# Designing an antibody Fv against a Caudoviricetes Acb2/Tad1 hairpin domain-containing protein

Target sequence: MAIKDIKGYQPHSDEKIELVNRIKEAENALGQIFKEIQKDLLNKSSCLEGKFQDDNYDVLDDLERVAQVRNAIQHLKEASMWGCRAVFRPTESY

Starting Fv, each chain numbered sequentially: VH: QVQLQESGPGLVAPSQSLSITCTVSGFSLTGDLINWVRQPPGKGLEWLGMIIKEDEAVYNSALKSRLSISKDNSKSQVFLKMNSLHTDDTARYYCARLRKLTMAYWGQGTTLTVSS VL: DIVLTQSPASLSASVGETVTITCRASGNEPILLAWYQQKQGKSPQLLVYSTDDLYDGVPSRFSGSGSGTQYSLKINSLQPEDFGSYYCQHISSSQATFGGGTKLEIK

Modelled complex:
Amino acid sequence: MAIKDIKGYQPHSDEKIELVNRIKEAENALGQIFKEIQKDLLNKSSCLEGKFQDDNYDVLDDLERVAQVRNAIQHLKEASMWGCRAVFRPTESY
Amino acid sequence: QVQLQESGPGLVAPSQSLSITCTVSGFSLTGDLINWVRQPPGKGLEWLGMIIKEDEAVYNSALKSRLSISKDNSKSQVFLKMNSLHTDDTARYYCARLRKLTMAYWGQGTTLTVSS
Amino acid sequence: DIVLTQSPASLSASVGETVTITCRASGNEPILLAWYQQKQGKSPQLLVYSTDDLYDGVPSRFSGSGSGTQYSLKINSLQPEDFGSYYCQHISSSQATFGGGTKLEIK
């Protein structure tokens, strides 16, 4: 399938491609940090072993923190999507 | 090894109360959340509640007025009480341990029949 | 409270096929979603936690995905032992709601 057969296609300059690549690189880097936070909350053993010897461990708080980081990941994906869309300026027919 | 075992009365009359005990072994109840889940015959899973502390729990909002969940950490036991039983409360009752913030360990369940 | 709507309610498939079961969440927030398998007469068993993480010992032919309000469990190359019921679940500090279930039957 040729690129020009895709609805809404417009030619992309090397400058637009490079900018979108920077957006995706930044998204991936920050997304990995958020995934690490989520993993730590899910596993608990690292928190219990290193920081909370005398515990008031609060699983309900950890559930809220997981909800927060999942919102962060979702909003990061949306921000990247809108940023890329602003760069490429796709044509809309509806 | 991690084990959960439910025990209860089996058969109860309508309008009576239910008391089911979940006995756990292989882990400490302190710091873990135990959940109660039921399943009517041929139907899906319904969450009932989650014990937080010895006298504090979170409940399914539709059943909250009839439910009481408590635990005794020293006996490794969690208790489910339900008042004003109806025949619709006939189900298999499970307790489940929360790990990785999900229900990774389940008991075998105990059947409650509510019938006159 | 979040309501989880599973579809289809029942599904017939042959060994070797690939199937997808979906779970739609009410509301607009991303959720912490798990998938369980329940074989007839047995307790539920955890398959997937945190949307897309396989629990220990779960075969790699299972995969979870999703974001926002739309979540899926995919089973590649269906095996005889995969027939049974599947449930999605949302867990939060205030609730642990299950979807209505999907019964997967051999065709």
């Amino acid at each position: 399938m040729a690129i020009k057969d895709i609805k809404g296609y417009q030619p992309h300059s090397d400058e637009k491609i490079e900018l979108v690549n920077r957006i995706k690189e930044a998204e991936n880097a920050l997304g990995q940090i958020f995934k690490e936070i989520q993993k730590d909350l899910l596993n608990k053993s690292s928190c219990l072993e290193g920081k909370f010897q005398d515990d008031n461990y609060d699983v309900l708080d950890d559930l809220e923190r997981v909800a927060q980081v999942r919102n962060a990941i979702q909003h990061l994906k949306e921000a990247s999507m809108w940023g890329c869309r602003a760069v490429f300026r796709p044509t809309e027919s509806y | 090894q991690v084990q959960l075992q439910e025990s209860g009365p089996g058969l109860v009359a309508p309008s009576q109360s239910l008391s089911i005990t979940c006995t756990v072994s292989g882990f400490s109840l302190t710091g873990d959340l135990i959940n109660w889940v039921r399943q009517p015959p041929g139907k899906g899973l319904e969450w009932l509640g989650m014990i937080i502390k010895e006298d504090e729990a979170v409940y399914n909002s539709a059943l909250k007025s009839r439910l009481s969940i408590s635990k005794d950490n020293s006996k490794s036991q969690v208790f489910l009480k339900m008042n004003s039983l109806h025949t619709d409360d006939t189900a298999r009752y499970y307790c489940a341990r929360l790990r990785k913030l999900t229900m990774a360990y389940w008991g075998q369940g105990t059947t409650l029949t509510v019938s006159s | 409270d979040i309501v989880l709507t599973q579809s289809p309610a029942s599904l017939s498939a042959s060994v070797g096929e690939t199937v997808t079961i979906t779970c739609r969440a009410s509301g607009n927030e991303p959720i912490l979603l798990a998938w369980y398998q329940q074989k007839q007469g047995k307790s539920p068993q955890l398959l997937v936690y945190s949307t897309d993480d396989l629990y220990d010992g779960v075969p790699s032919r299972f995969s979870g995905s999703g974001s926002g309000t739309q979540y899926s469990l995919k089973i590649n190359s269906l095996q005889p032992e995969d027939f049974g019921s599947y449930y999605c679940q949302h867990i939060s500090s205030s609730q642990a709601t299950f979807g209505g279930g999907t019964k997967l039957e051999i065709k």

Every structure here is computed, and every statement about binding comes from a prediction of the interface, not a measurement.

## Round 1: heavy I52A + L101F, light Y49F + D52S

Predicted affinity falls below that of the starting design, which is the current lead. In the lead, heavy I52 rests on target L60, heavy L101 on target L42, L63 and V66, and light Y49 on target L42, while light D52 forms a salt bridge with target K35. The variant has no reliable pose, so the culprit is unclear.

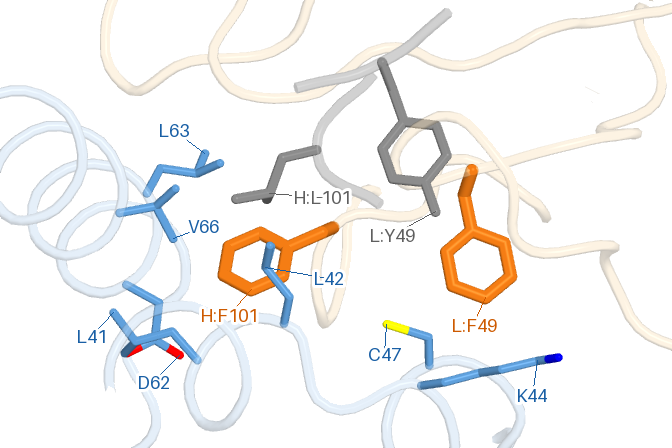
Heavy L101F and light Y49F near target L42, L63 and V66, with old side chains gray, new ones orange and target residues blue. In every panel, a dashed line is a polar contact in that particular model; the description keeps to bonds found in a majority of the models.

## Round 2: heavy L33M + L101F, light I31Y + D52N

The modelled hold on the target is looser than the lead's. These mutations touch heavy L33's packing on target V59 and light I31's backbone hydrogen bond to target R70, and the pose is again uncertain. Both rounds so far enlarge heavy 101 and neutralize light 52, but neither isolates those changes.

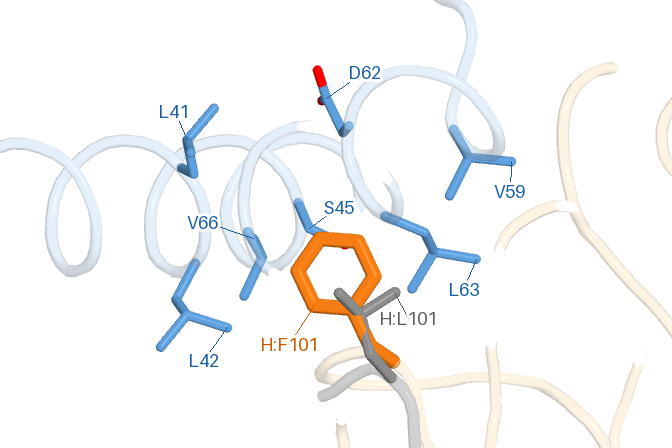
Heavy L101F beside target L42, L63 and V66.

## Round 3: heavy L101I, light S50N

The prediction places this pair about level with the lead. Heavy I101 covers the same hydrophobic residues as leucine, and light N50 keeps serine's hydrogen bond to target Q38 while adding one to R70. However, the pose shifts, costing heavy K100 its bond to target N43 and light P30 its packing on target R70. Gains and losses may cancel.

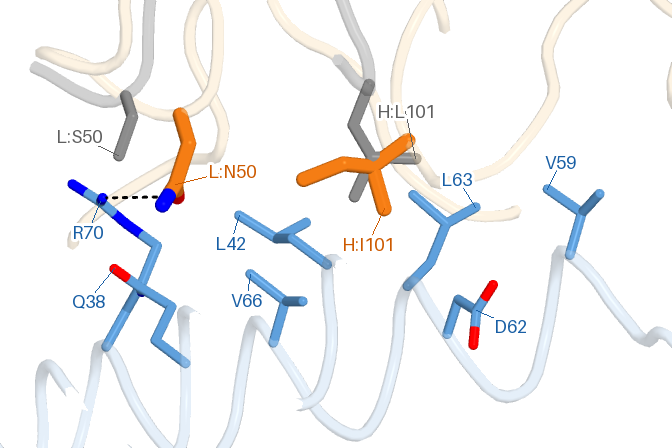
Heavy L101I and light S50N with target Q38, L42, L63 and R70.

## Round 4: light S50K + S93D

Predicted association seems to deteriorate. In the lead, light S50 hydrogen-bonds to target Q38 and light S93 lies against target L60. Lysine near target K39 and R70 could be repelled, and aspartate is a poor neighbor for leucine, though no trustworthy pose confirms either idea.

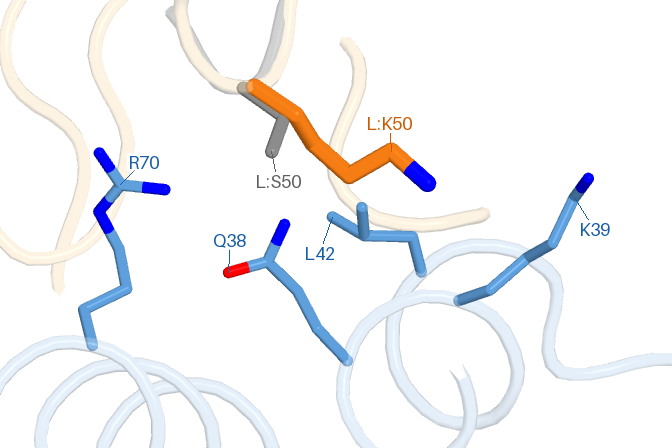
Light S50K, laid onto the earlier design's pose, near target Q38, K39 and R70.

## Round 5: light L32V + D52W

Computed affinity decreases relative to the lead, and the model cannot place the variant with confidence. Valine may be too short to match light L32's packing on target V66 and R70, and tryptophan cannot replace light D52's salt bridge with target K35.

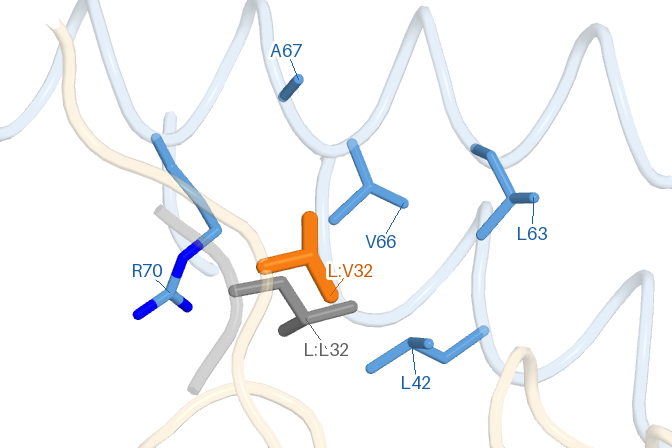
Light L32V facing target V66 and R70.

## Round 6: light I31P

This mutation improves predicted affinity and becomes the current lead. The backbone hydrogen bond to target R70 survives, and light S93 gains one to target E64. Since position 31 binds through its backbone, proline plausibly helps by stiffening CDR-L1 in a suitable shape.

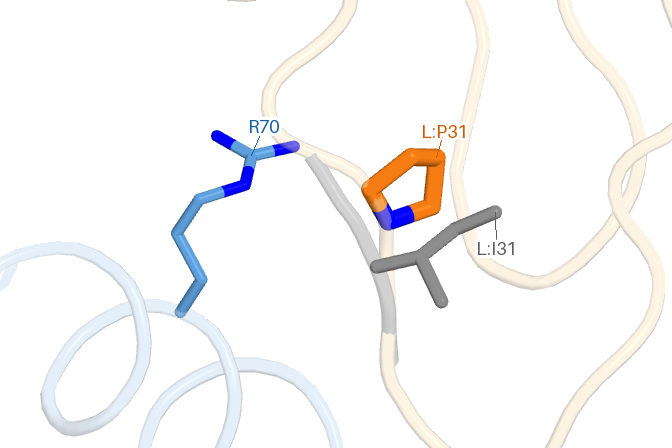
Light I31P next to target R70.

## Round 7: heavy T30K + L101F, light P30D + S50T

Predicted affinity drops far below the new lead's, with no dependable pose. Heavy T30 only grazes the target in the lead, whereas light P30 packs on target R70 and N71 and light S50 bonds to target Q38. Phenylalanine at heavy 101 may crowd the patch that leucine fills, but the other mutations could equally be responsible.

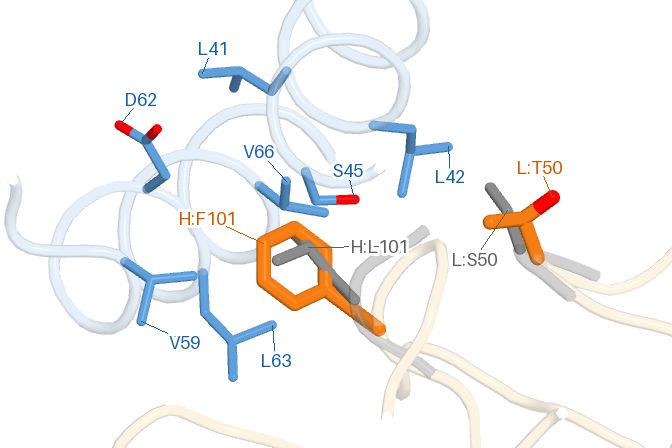
Heavy L101F and light S50T with target L42, L63 and V66.

## Round 8: light E29T + L32I

The modelled grip is much looser than the lead's, and the pose is unresolved. Light E29 merely brushes target N71, so suspicion falls on light L32, which sits against target V66 and R70. Isoleucine, like valine in round 5, branches close to the backbone and may fit poorly here.

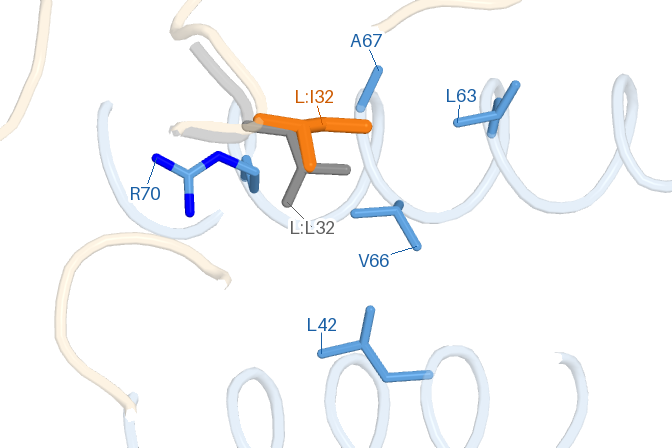
Light L32I beside target V66 and R70.

## Round 9: heavy K100N, light P31Q

This variant is predicted to rank far below the lead. Heavy K100 hydrogen-bonds to target N43, and light P31 to target R70 through its backbone. Glutamine gives up proline's rigidity, which might matter, but without a credible pose the two effects cannot be separated.

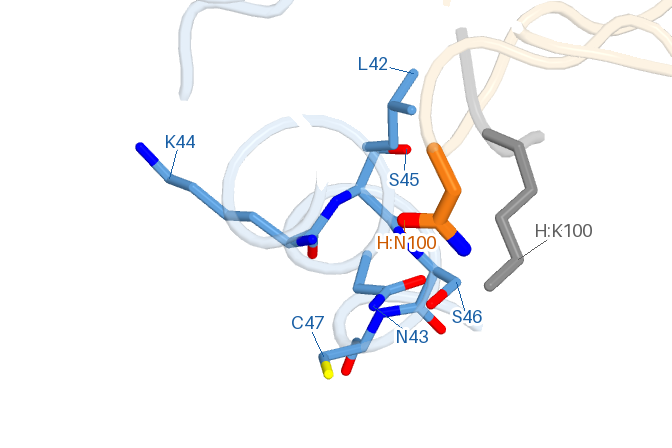
Heavy K100N, laid onto the earlier design's pose, near target L42, N43 and S46.

## Round 10: heavy G31F + L33E

Computed association seems to improve, making this the current lead. Heavy G31 only skims target Y57 and V59, whereas phenylalanine packs on target Q53. Heavy E33 keeps leucine's contact with target V59 but lets go of L60. Meanwhile, heavy I52 picks up target V59, heavy V58 meets target L60, and light D52 regains its salt bridge with target K35. The benefit may come from broader packing, and it belongs to the pair.

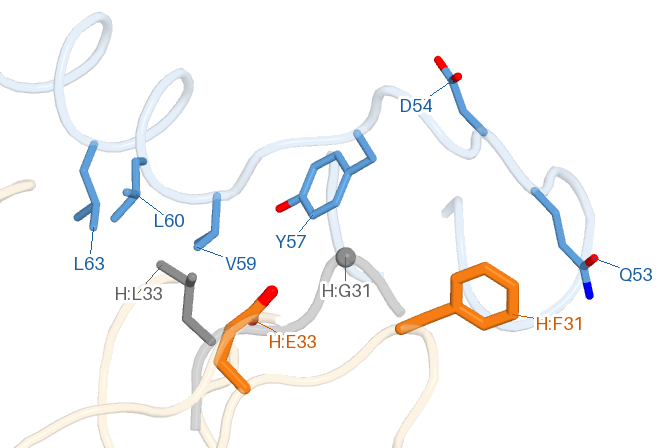
Heavy G31F and L33E with target Q53, Y57, V59 and L60.

## Round 11: heavy R99Q, light P31V + Y49R + I91L

Expected affinity decreases against the lead. Heavy Q99 still touches target S46 but lacks arginine's hydrogen bond, and light R49 loses tyrosine's packing on target L42. Light V31 and L91 keep the existing contacts with target R70 and L63, respectively. Although light P30 reaches target Q74, heavy L101 leaves target V66 and light S93 loses target E64. Together, these losses probably explain the decline.

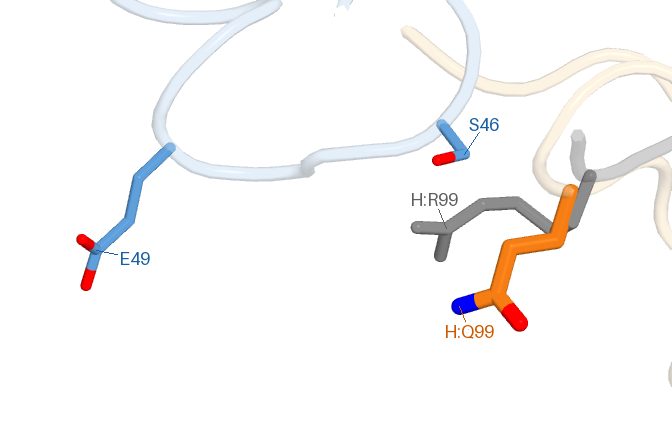
Heavy R99Q near target S46 and E49.

## Round 12: heavy I52A

This leaves predicted affinity about as it is, so the lead stays. Alanine gives up most of isoleucine's packing on target V59 and L60, and light D52's salt bridge goes too. In apparent compensation, heavy E33 hydrogen-bonds to target Y57, heavy K53 bonds to that tyrosine's backbone, and light L32 reaches target L42. A smaller residue may let its neighbors approach.

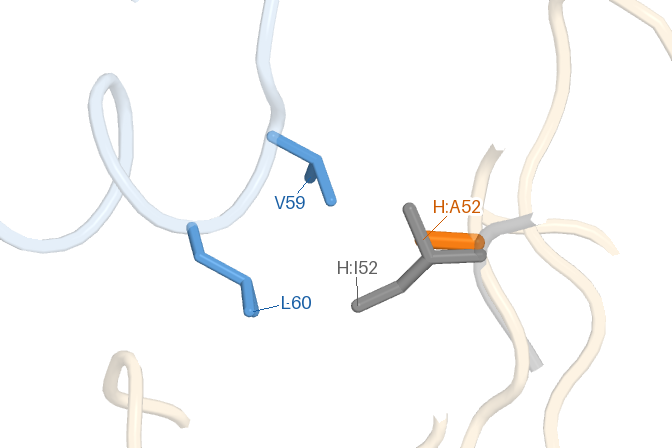
Heavy I52A beside target V59 and L60.

## Round 13: heavy R99K + K100N, light L32M + T51D

Computed affinity roughly matches the lead's, and nothing is carried forward. The heavy mutations surrender hydrogen bonds to target S46 and N43. Light M32 adds target L42 to its packing, light D51 turns a hydrogen bond with target R70 into a salt bridge, and light P30 and Y71 also bond to that arginine. Against this, heavy L101 loses target V66, light Y49 loses target L42 and light D52 loses target K35. Evidently K100N can be tolerated in this company.

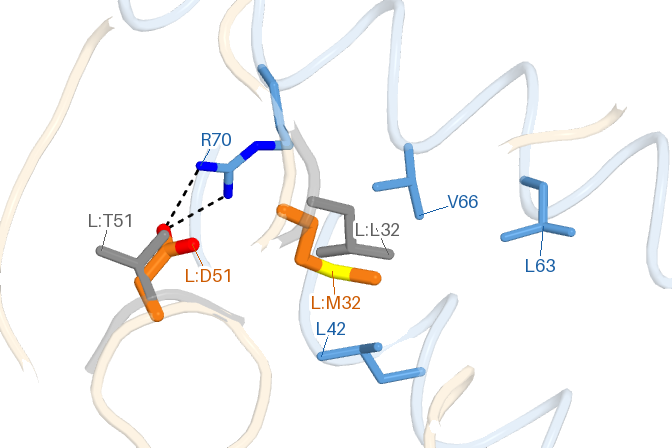
Light L32M and T51D with target L42, V66 and R70.

## Round 14: heavy I52A + E56K + K100H, light L32M

The predicted hold is firmer, and this becomes the current lead. Heavy H100 keeps lysine's bond to target N43 and adds one to the backbone of L42, while light M32 moves from target V66 and R70 onto L42. Heavy K56 packs on target L60, which glutamate hardly reached, alongside heavy A52 and M50. Heavy D32 and E33 gain bonds to target S46 and Y57, respectively.

These gains appear to outweigh the loss of light D52's salt bridge, light G68's backbone bond to target Q74 and light S93's packing on target L60. I52A alone was neutral, so the improvement probably needs at least one of its companions.

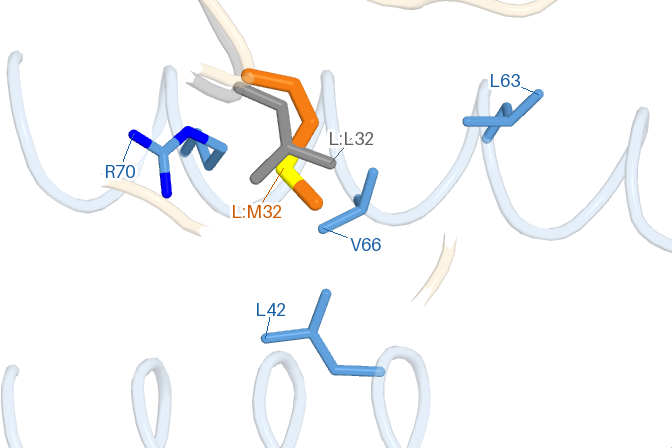
Light L32M among target L42, L63, V66 and R70.

## Round 15: light S92D

The prediction puts this about level with the lead, which stays. Serine and aspartate both make only glancing contact with target L63, so the new charge has little to engage. Light S50 loses its packing on target L42 without evident cost.

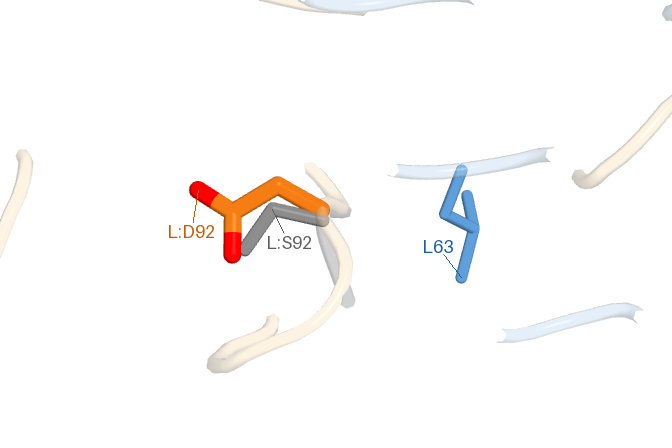
Light S92D near target L63.

## What the predictions favor for this target

The best design comes from round 14 and carries heavy G31F + L33E + I52A + E56K + K100H and light I31P + L32M. It is predicted to bind far better than the start, with moderate confidence in the modelled interface.

Final sequence: VH: QVQLQESGPGLVAPSQSLSITCTVSGFSLTFDEINWVRQPPGKGLEWLGMIAKEDKAVYNSALKSRLSISKDNSKSQVFLKMNSLHTDDTARYYCARLRHLTMAYWGQGTTLTVSS VL: DIVLTQSPASLSASVGETVTITCRASGNEPPMLAWYQQKQGKSPQLLVYSTDDLYDGVPSRFSGSGSGTQYSLKINSLQPEDFGSYYCQHISSSQATFGGGTKLEIK

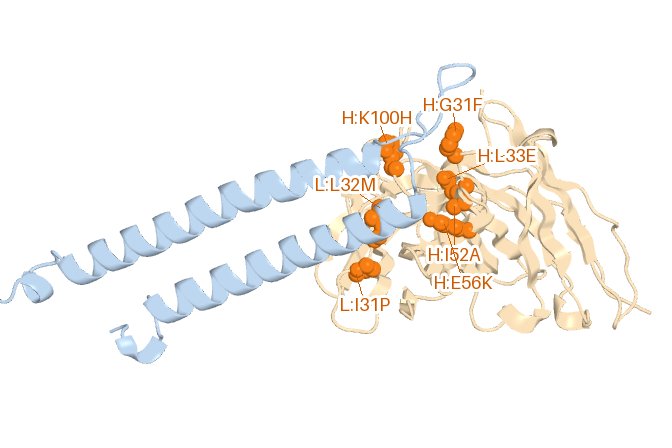
The final complex, with the target pale blue, the binder pale orange and side chains that differ from the start as orange spheres.

The predictions favor aliphatic side chains on the target's hydrophobic helical surface: leucine or isoleucine at heavy 101 against target L42, L63 and V66, leucine or methionine at light 32, and isoleucine at light 91. Target L60 is covered jointly by heavy M50, A52, K56 and V58, so heavy 52 can be small.

Around that core, they favor hydrogen-bonding partners: heavy H100 for target L42's backbone and N43, heavy D32 for target S46, heavy E33 and K53 for target Y57, and light S93 for target E64. Target R70 suits small polar residues at light 50 and 51 and the backbone of light 31, where proline is the only isolated improvement. The salt bridge to target K35 appears dispensable.

Be wary of phenylalanine at heavy 101, valine or isoleucine at light 32, and replacing either CDR-L1 proline. These changes appear only in variants predicted to bind more weakly, although always alongside other mutations.